A nanobody against the zinc-finger domain of topoisomerase I

The surface this nanobody covered lies on the C-terminal zinc-finger domain of DNA topoisomerase I from Vibrionaceae. It is made mostly of loops, with a few strand residues, and mixes cysteines and aromatic rings with side chains of both charges. All structures and outcomes here were computed, and none was measured.

Target sequence: MFIGCESYPECHYIAHMDEEQPQKQIACPACSKGNLVERKSRYGKVFHACDSYPKCDFALNTEPVEGECQECGFKLLTKKKSGLVCADRKCQAVQK

Starting nanobody: QVQLQESGGGLVQAGGSLRLSCAASGSISRYHTWGWYRQAPGKQRELVAAIYITGRTKYANSVKGRFTISRDNAANTVYLQMNSLKPEDTAVYYCNVDRYDADGEPYDYWGQGTQVTVSS

Folding the sequences together gives this model.
């Protein structure tokens, strides 16, 4: 079931409200040429991955958060129990 | 499929230098963070140096000022220049790159290691 634009004023509002929700349209922090997209694994798990796969295989299993890591400069952060951290697995510096 | 091949290890006198190389074979993008780790007998493997996707570097305190990590993206190769070597640097040195599979699961890809032995 899809919302059509047959009733322009209210359809317009509904479409804009949907588009105002974050869609995680974030530039890939590894290659900068692709964007992160939601994907589903063979086992049904939702994750975020670069849409330039396999040229760029960056992926993230936790919530992506736009930002730049204070430690290594990586242009993606993520939420973990320890707080907001660098999304590069070899860094994982907690942001202040 | 990626294979990592370390080279450049050996026996060296204290105060000497070695340059380790880690060449990746197969299809690997230049957009990965690389690390050198080492493991001495009876000890846990520890990070020695990392070079991030951004080009910034990180070093263990015990090697700062003596070791330098660098990379050649065109050759898919990472280097560890080790100067002013000490007997406590004796270990098997491993290179490692972070990867992700088609299901988004992270995994570490490791070389087989190269022995570095520093005699006093």
């Amino acid at each position: 079931m899809f919302i059509g634009c047959e009733s322009y004023p209210e359809c317009h509002y509904i479409a804009h409200m949907d588009e105002e929700q974050p869609q995680k349209q974030i530039a890939c922090p590894a290659c900068s040429k692709g964007n992160l997209v939601e994907r589903k694994s063979r086992y049904g798990k939702v994750f975020h991955a670069c849409d330039s796969y396999p040229k760029c295989d960056f992926a993230l299993n936790t919530e992506p958060v736009e930002g730049e890591c204070q430690e290594c400069g990586f242009k993606l952060l993520t939420k973990k129990k320890s707080g907001l951290v660098c999304a590069d697995r070899k860094c994982q510096a907690v942001q202040k | 499929q990626v294979q990592l091949q370390e080279s450049g290890g050996g026996l060296v006198q204290a105060g000497g230098s070695l340059r380790l190389s880690c060449a990746a074979s197969g299809s690997i993008s230049r957009y990965h963070t690389w690390g050198w780790y080492r493991q001495a007998p009876g000890k846990q493997r520890e990070l020695v140096a990392a070079i991030y996707i951004t080009g910034r570097t990180k070093y263990a305190n015990s090697v700062k000022g003596r070791f330098t990590i660098s990379r050649d993206n065109a050759a898919n190769t990472v280097y560890l220049q080790m100067n002013s070597l000490k007997p406590e640097d004796t270990a098997v040195y491993y290179c490692n790159v972070d990867r992700y599979d088609a299901d988004g699961e992270p995994y570490d890809y490791w070389g087989q290691g190269t022995q570095v032995t520093v005699s006093s």

Numbering runs sequentially along each chain, not by an antibody scheme, and residues are the nanobody's unless marked as the target's. Initially, CDR1 reached target A30, D57 and D88, CDR2 lay against target C72, F74 and C91, and CDR3 formed salt bridges with target R42, K45, D57, R89 and K90. This sequence served as the working design until a step improved on it.

The first step, G35S/I53Y/T54S/G104F, was predicted to impair binding severely. In CDR2, I53 had rested against target A30 and F74, and T54 had hydrogen-bonded to the target's C72 backbone. The variant could not be placed reliably, leaving the responsible mutation unknown.

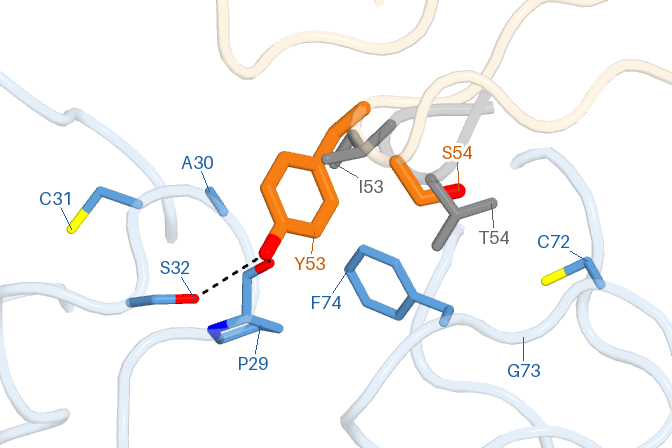
I53Y and T54S near target A30, C72 and F74, with old side chains gray, new ones orange and target residues blue. Only one of the repeated predictions is pictured each time, with dashes for its possible hydrogen bonds; the text follows the consensus of the predictions, so the two can differ.

With R56I/N96Y, the modelled interaction got weaker. Isoleucine lost R56's hydrogen bond to the target's E71 backbone, and tyrosine merely leaned on target K90, where N96 had made a hydrogen bond. The nanobody shifted, plausibly for want of those polar anchors.

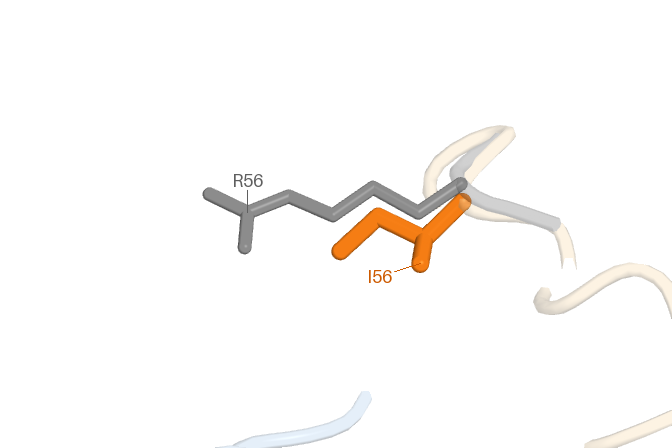
R56I, with the old binder laid onto the new pose and no target residue close enough to draw.

Y31W/G104L was computed to be highly unfavorable. Y31 had lain against target A30 and C31, while G104 skimmed target F47, A59 and N61. Both replacements added bulk, but without a dependable pose, crowding remained a guess.

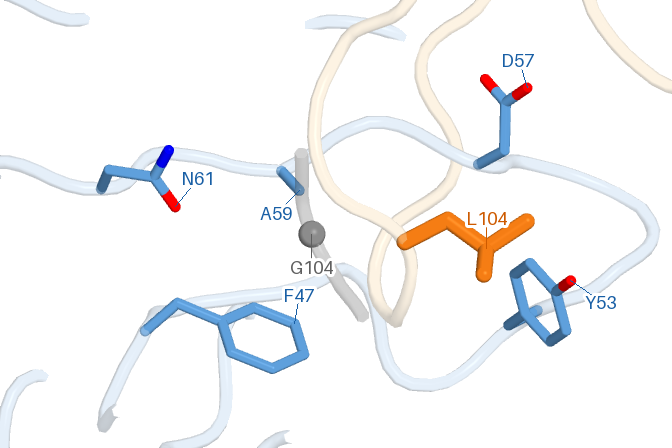
G104L laid onto the earlier design's pose, near target F47, A59 and N61.

H32S/I53R underperformed in silico. The shorter serine gave up H32's hydrogen bond to target D57. Arginine exchanged the contact with target F74 for hydrogen bonds to the target's A30 and C31 backbone, apparently too little compensation.

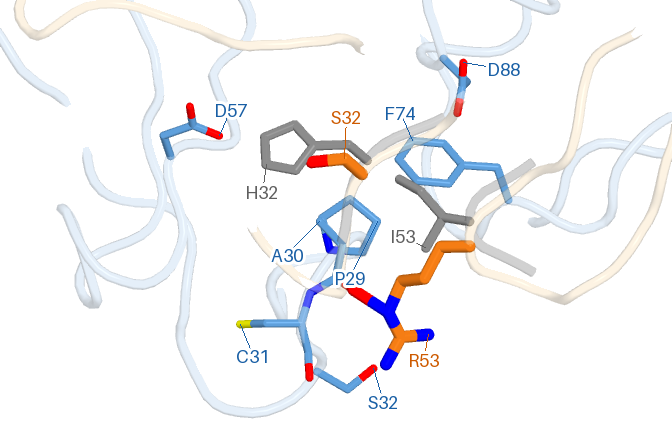
H32S and I53R with target A30, C31, D57 and F74.

N96L/G104L was expected to be a much weaker binder. Leucine cannot accept the hydrogen bond that N96 took from target K90, and it is far larger than G104, though no trustworthy pose emerged to test either explanation.

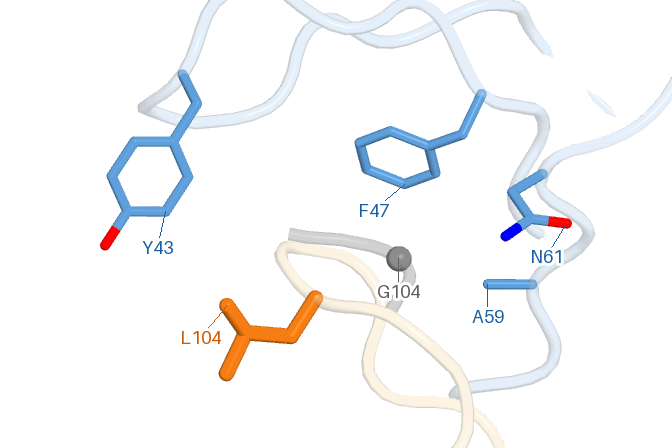
G104L beside target Y43, F47, A59 and N61.

T54K/R56Y/D98N/D108L was predicted to impair binding heavily, and its placement was uncertain. The mutations replaced CDR2's partners for the target's E71 and C72 backbone and neutralized the CDR3 aspartates facing target R89 and K90. Either change could have been costly.

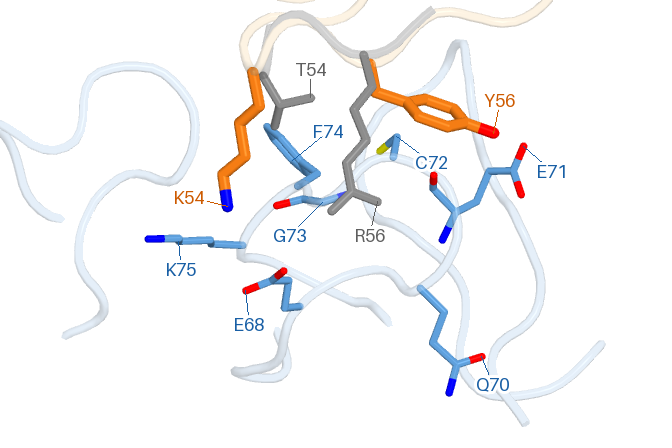
T54K and R56Y laid onto the earlier design's pose, near target E71, C72 and G73.

G104A/Y107F underperformed badly in silico. Both CDR3 positions touched the target only lightly before and after, yet the nanobody shifted and Y31 left target A30 and C31. The local contacts did not explain this; the loop may need glycine's backbone freedom at 104.

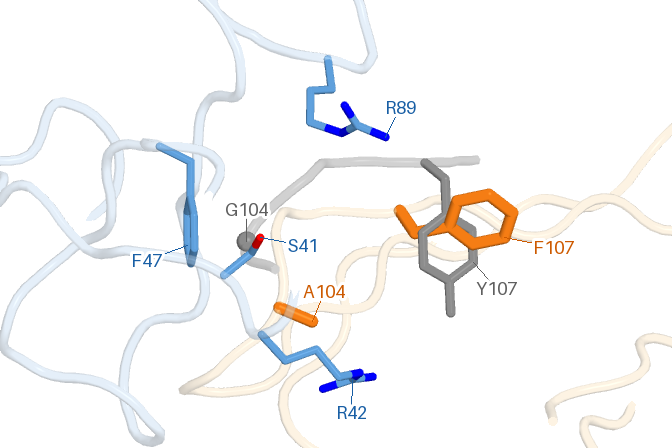
G104A and Y107F near target S41, R42, F47 and R89, with the old binder laid onto the new pose.

S29F/Y31N/Y52L/I53R left predicted binding about the same and was not kept. Leucine preserved Y52's contacts with target C72, K90 and C91, and arginine still lay against target A30 and F74. F29 and N31 found no steady partner and H32 let go of target D57, perhaps offset by a new hydrogen bond from framework Y37 to target K90.

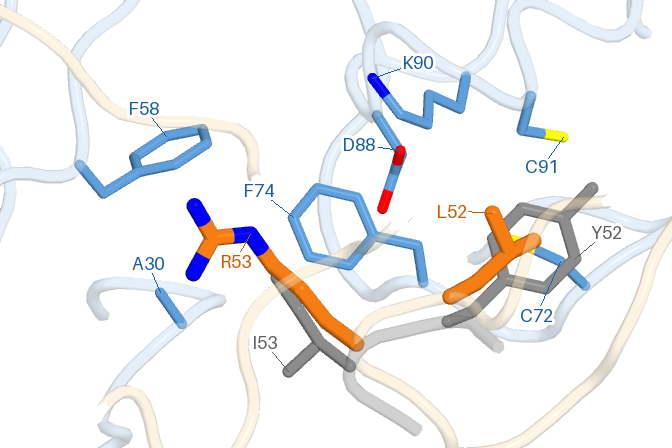
Y52L and I53R among target A30, C72, F74, K90 and C91.

The modelled interaction got much weaker with T54K/A102S. Lysine abandoned the hydrogen bond to the target's C72 backbone and only grazed target A30, C31 and S32. Position 102 stayed in faint contact with target F47 and Y53, which made the lysine the likelier culprit, though it was not tested alone.

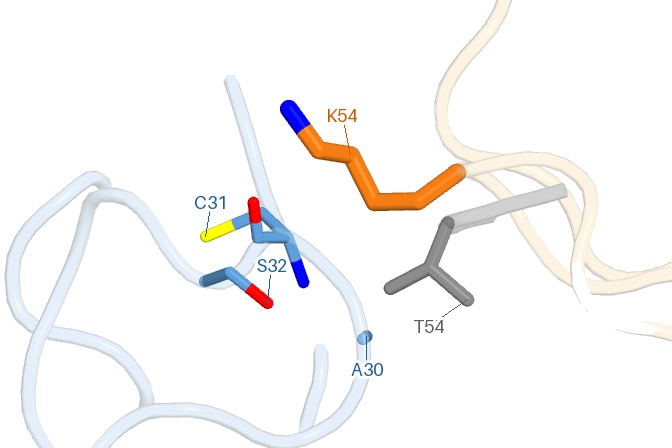
T54K near target A30, C31 and S32, with the old binder laid onto the new pose.

Y52M/T54I was computed to be strongly unfavorable. Methionine kept the contact with target C91 but lost target C72 and K90. Isoleucine still touched target G73 but had no hydroxyl for the target's C72 backbone, so CDR2 seemed to sit more loosely.

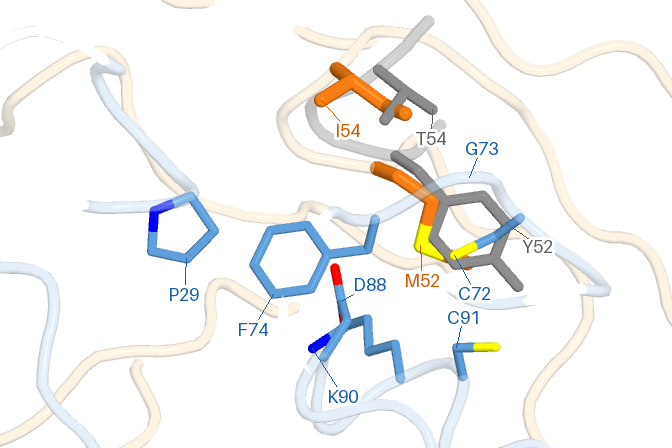
Y52M and T54I with target C72, G73, K90 and C91.

G35L/Y100R/G104S/P106D was expected to bind far more weakly, and no convincing complex formed. Y100 and P106 had both rested against target R89, and Y100 also covered target D57, F58 and A59. Replacing a glycine and a proline together may have reshaped CDR3.

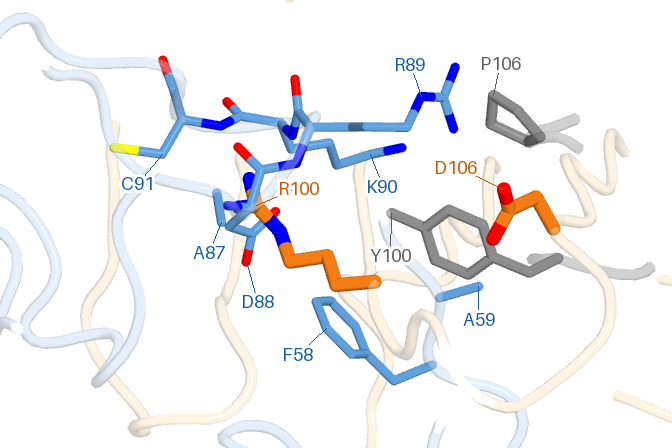
Y100R and P106D laid onto the earlier design's pose, near target F58, A59 and R89.

H32N/N96V was predicted to impair binding sharply. Asparagine retained the hydrogen bond to target D57, whereas valine lost the one to target K90, and Y100 came away from target R89. This pointed toward N96 as the more important residue, without isolating it.

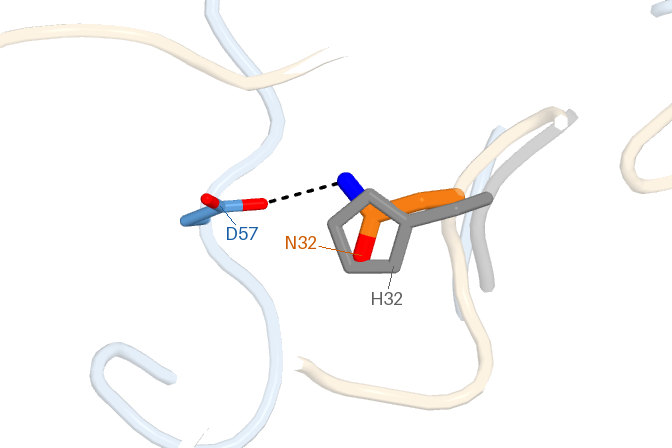
H32N beside target D57.

With Y52I/D103E, the modelled interaction weakened greatly. Isoleucine touched target C72, F74 and D88 but let go of target K90 and C91. The longer glutamate kept the hydrogen bond to the target's R42 backbone yet lost the salt bridge to its side chain, suggesting that reach mattered as well as charge.

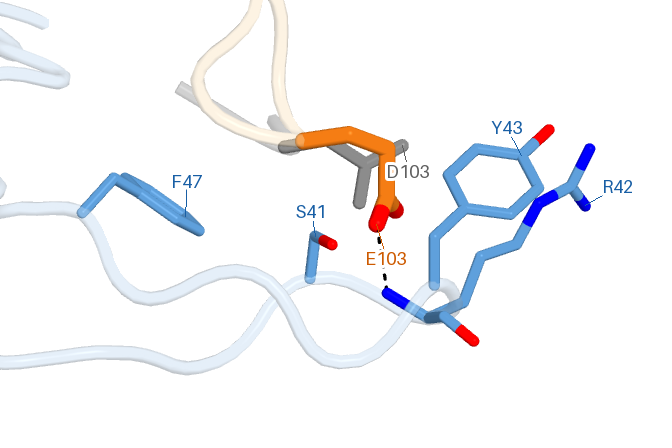
D103E with target S41, R42, Y43 and F47.

I53Y/N96W underperformed by a wide margin in silico. Large rings replaced the isoleucine beside target A30 and F74 and the asparagine bonded to target K90. They may not have fitted, but the pose was too uncertain to say.

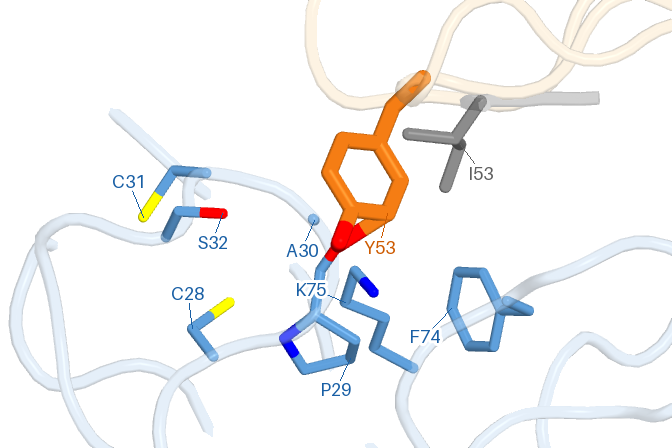
I53Y near target A30, C31 and F74.

Y52L/D108Q was predicted to improve binding and became the working design. Leucine held target C72, K90 and C91 and added target D88, which also gained a hydrogen bond from the I53 backbone. Glutamine surrendered the salt bridge to target R89. A closer CDR2 fit may have outweighed that loss, although leucine had brought no net gain in its earlier combination.

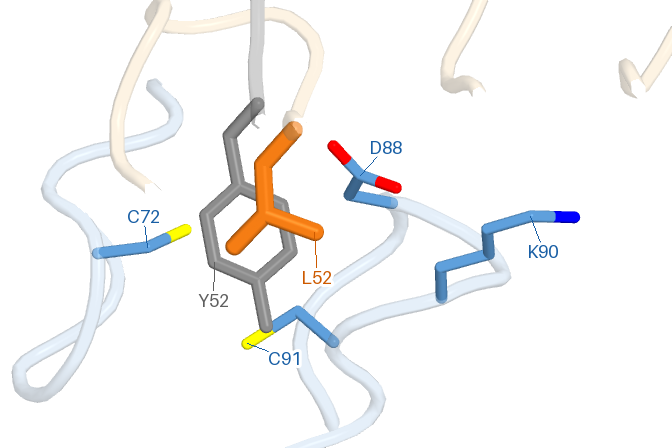
Y52L among target C72, D88, K90 and C91.

Y31N/I53R was computed to be unfavorable against this new working design. Asparagine lost Y31's contacts with target A30, C31 and C56. Arginine kept target F58 and F74 and the backbone bond to target D88, but left target A30. Reduced nonpolar contact could account for the decline.

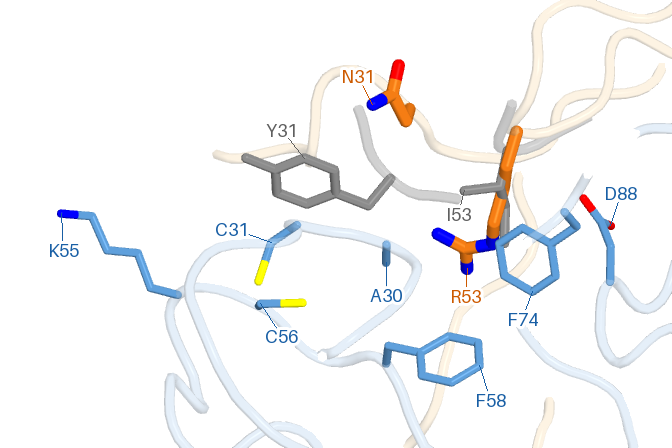
Y31N and I53R with target A30, C31, C56, F58 and F74.

S29D/N96Y/Y100Q/G104L was expected to be a far weaker binder and could not be positioned with confidence. S29 had had no steady partner, but N96 had bonded to target K90, and Y100 had lain against target F58, A59 and R89. Positions 96 and 104 had again changed in a poorly performing variant.

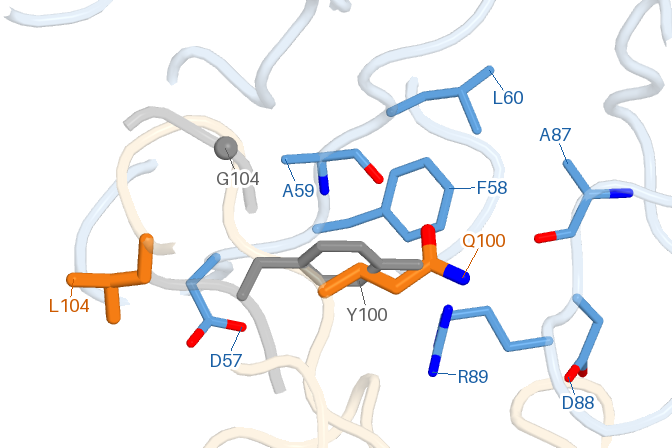
Y100Q and G104L laid onto the earlier design's pose, near target F58, A59 and R89.

With T33S/A102G, the modelled interaction got stronger, and both mutations were carried forward. Where T33 had by now only rested against target D88 and K90, serine hydrogen-bonded to D88 and, through its backbone, to K90. The G102 backbone gained a hydrogen bond to target Y53. Smaller residues may have let the loops settle closer, even though T54 lost its bond to the target's C72 backbone.

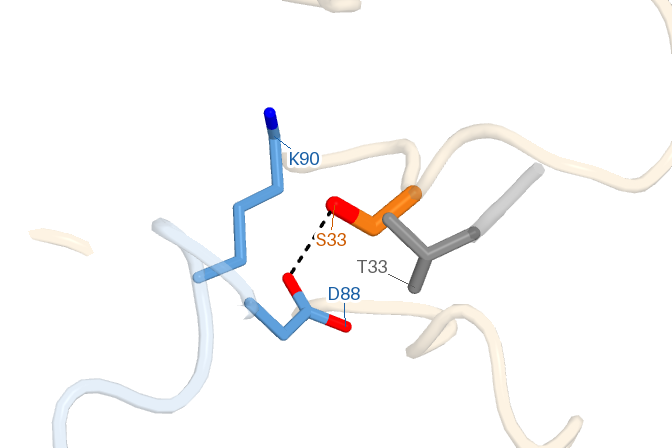
T33S with target D88 and K90.

I28T/Y31Q/Y100V/Q108S outperformed the working design in silico and replaced it. Position 28 remained without a steady partner, Q31 lost the tyrosine's contacts, and S108 drew back from target R89. Valine kept only target D57 from Y100's broad footprint. These losses did not explain the gain, which may have come from CDR1 rearranging: R30 formed a salt bridge with target D57, and S29 bonded to the target's K55 backbone.

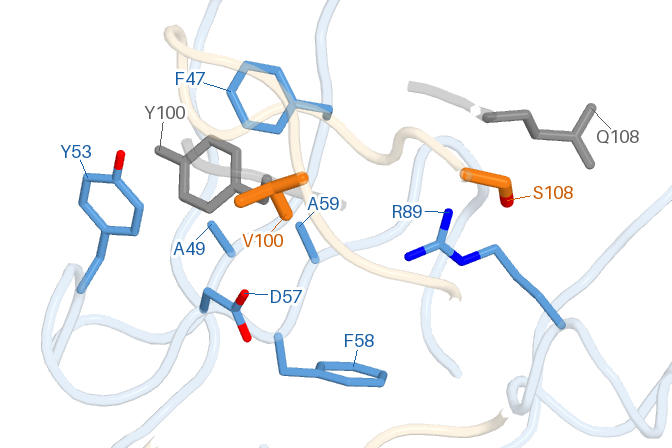
Y100V and Q108S with target F47, Y53, D57, A59 and R89.

That design was the best overall, with a confidently modelled interface and far stronger predicted binding than the start. It differed from the starting sequence by I28T/Y31Q/T33S/Y52L/Y100V/A102G/D108S.

Final nanobody: QVQLQESGGGLVQAGGSLRLSCAASGSTSRQHSWGWYRQAPGKQRELVAAILITGRTKYANSVKGRFTISRDNAANTVYLQMNSLKPEDTAVYYCNVDRVDGDGEPYSYWGQGTQVTVSS

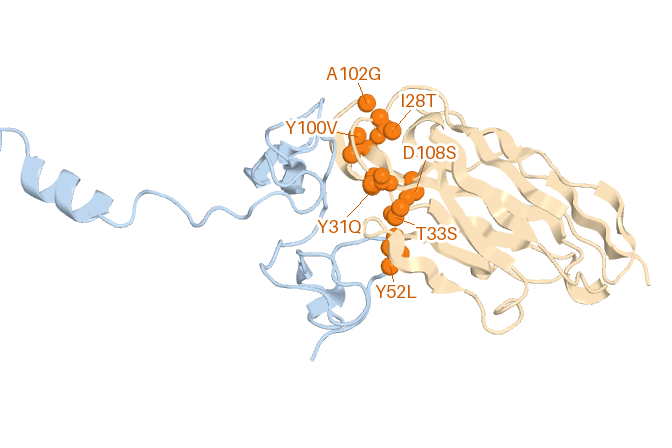
The whole final complex, with the target pale blue, the binder pale orange and side chains that differ from the start as orange spheres.

The predictions favor a binder centered on target D88, R89, K90 and C91 and the neighboring C72 and F74. That means a small hydroxyl at 33 for target D88, asparagine at 96 and aspartate at 98 for target K90, and leucine at 52 and isoleucine at 53 for the nonpolar surface. Threonine at 54 and arginine at 56 suit the exposed backbone of target C72 and E71. Around this center, they favor matched charges: R30 and R99 for target D57, D103 for target R42, and E105 for target K45.

Glycine suited position 102, and neither the tyrosines at 31 and 100 nor the acid at 108 proved essential. The predictions argue against replacing G104 or T54, putting hydrophobic residues at 96, or using methionine or isoleucine at 52 or tyrosine at 53. Since every mutation arrived with others, these preferences remain inferences from combinations.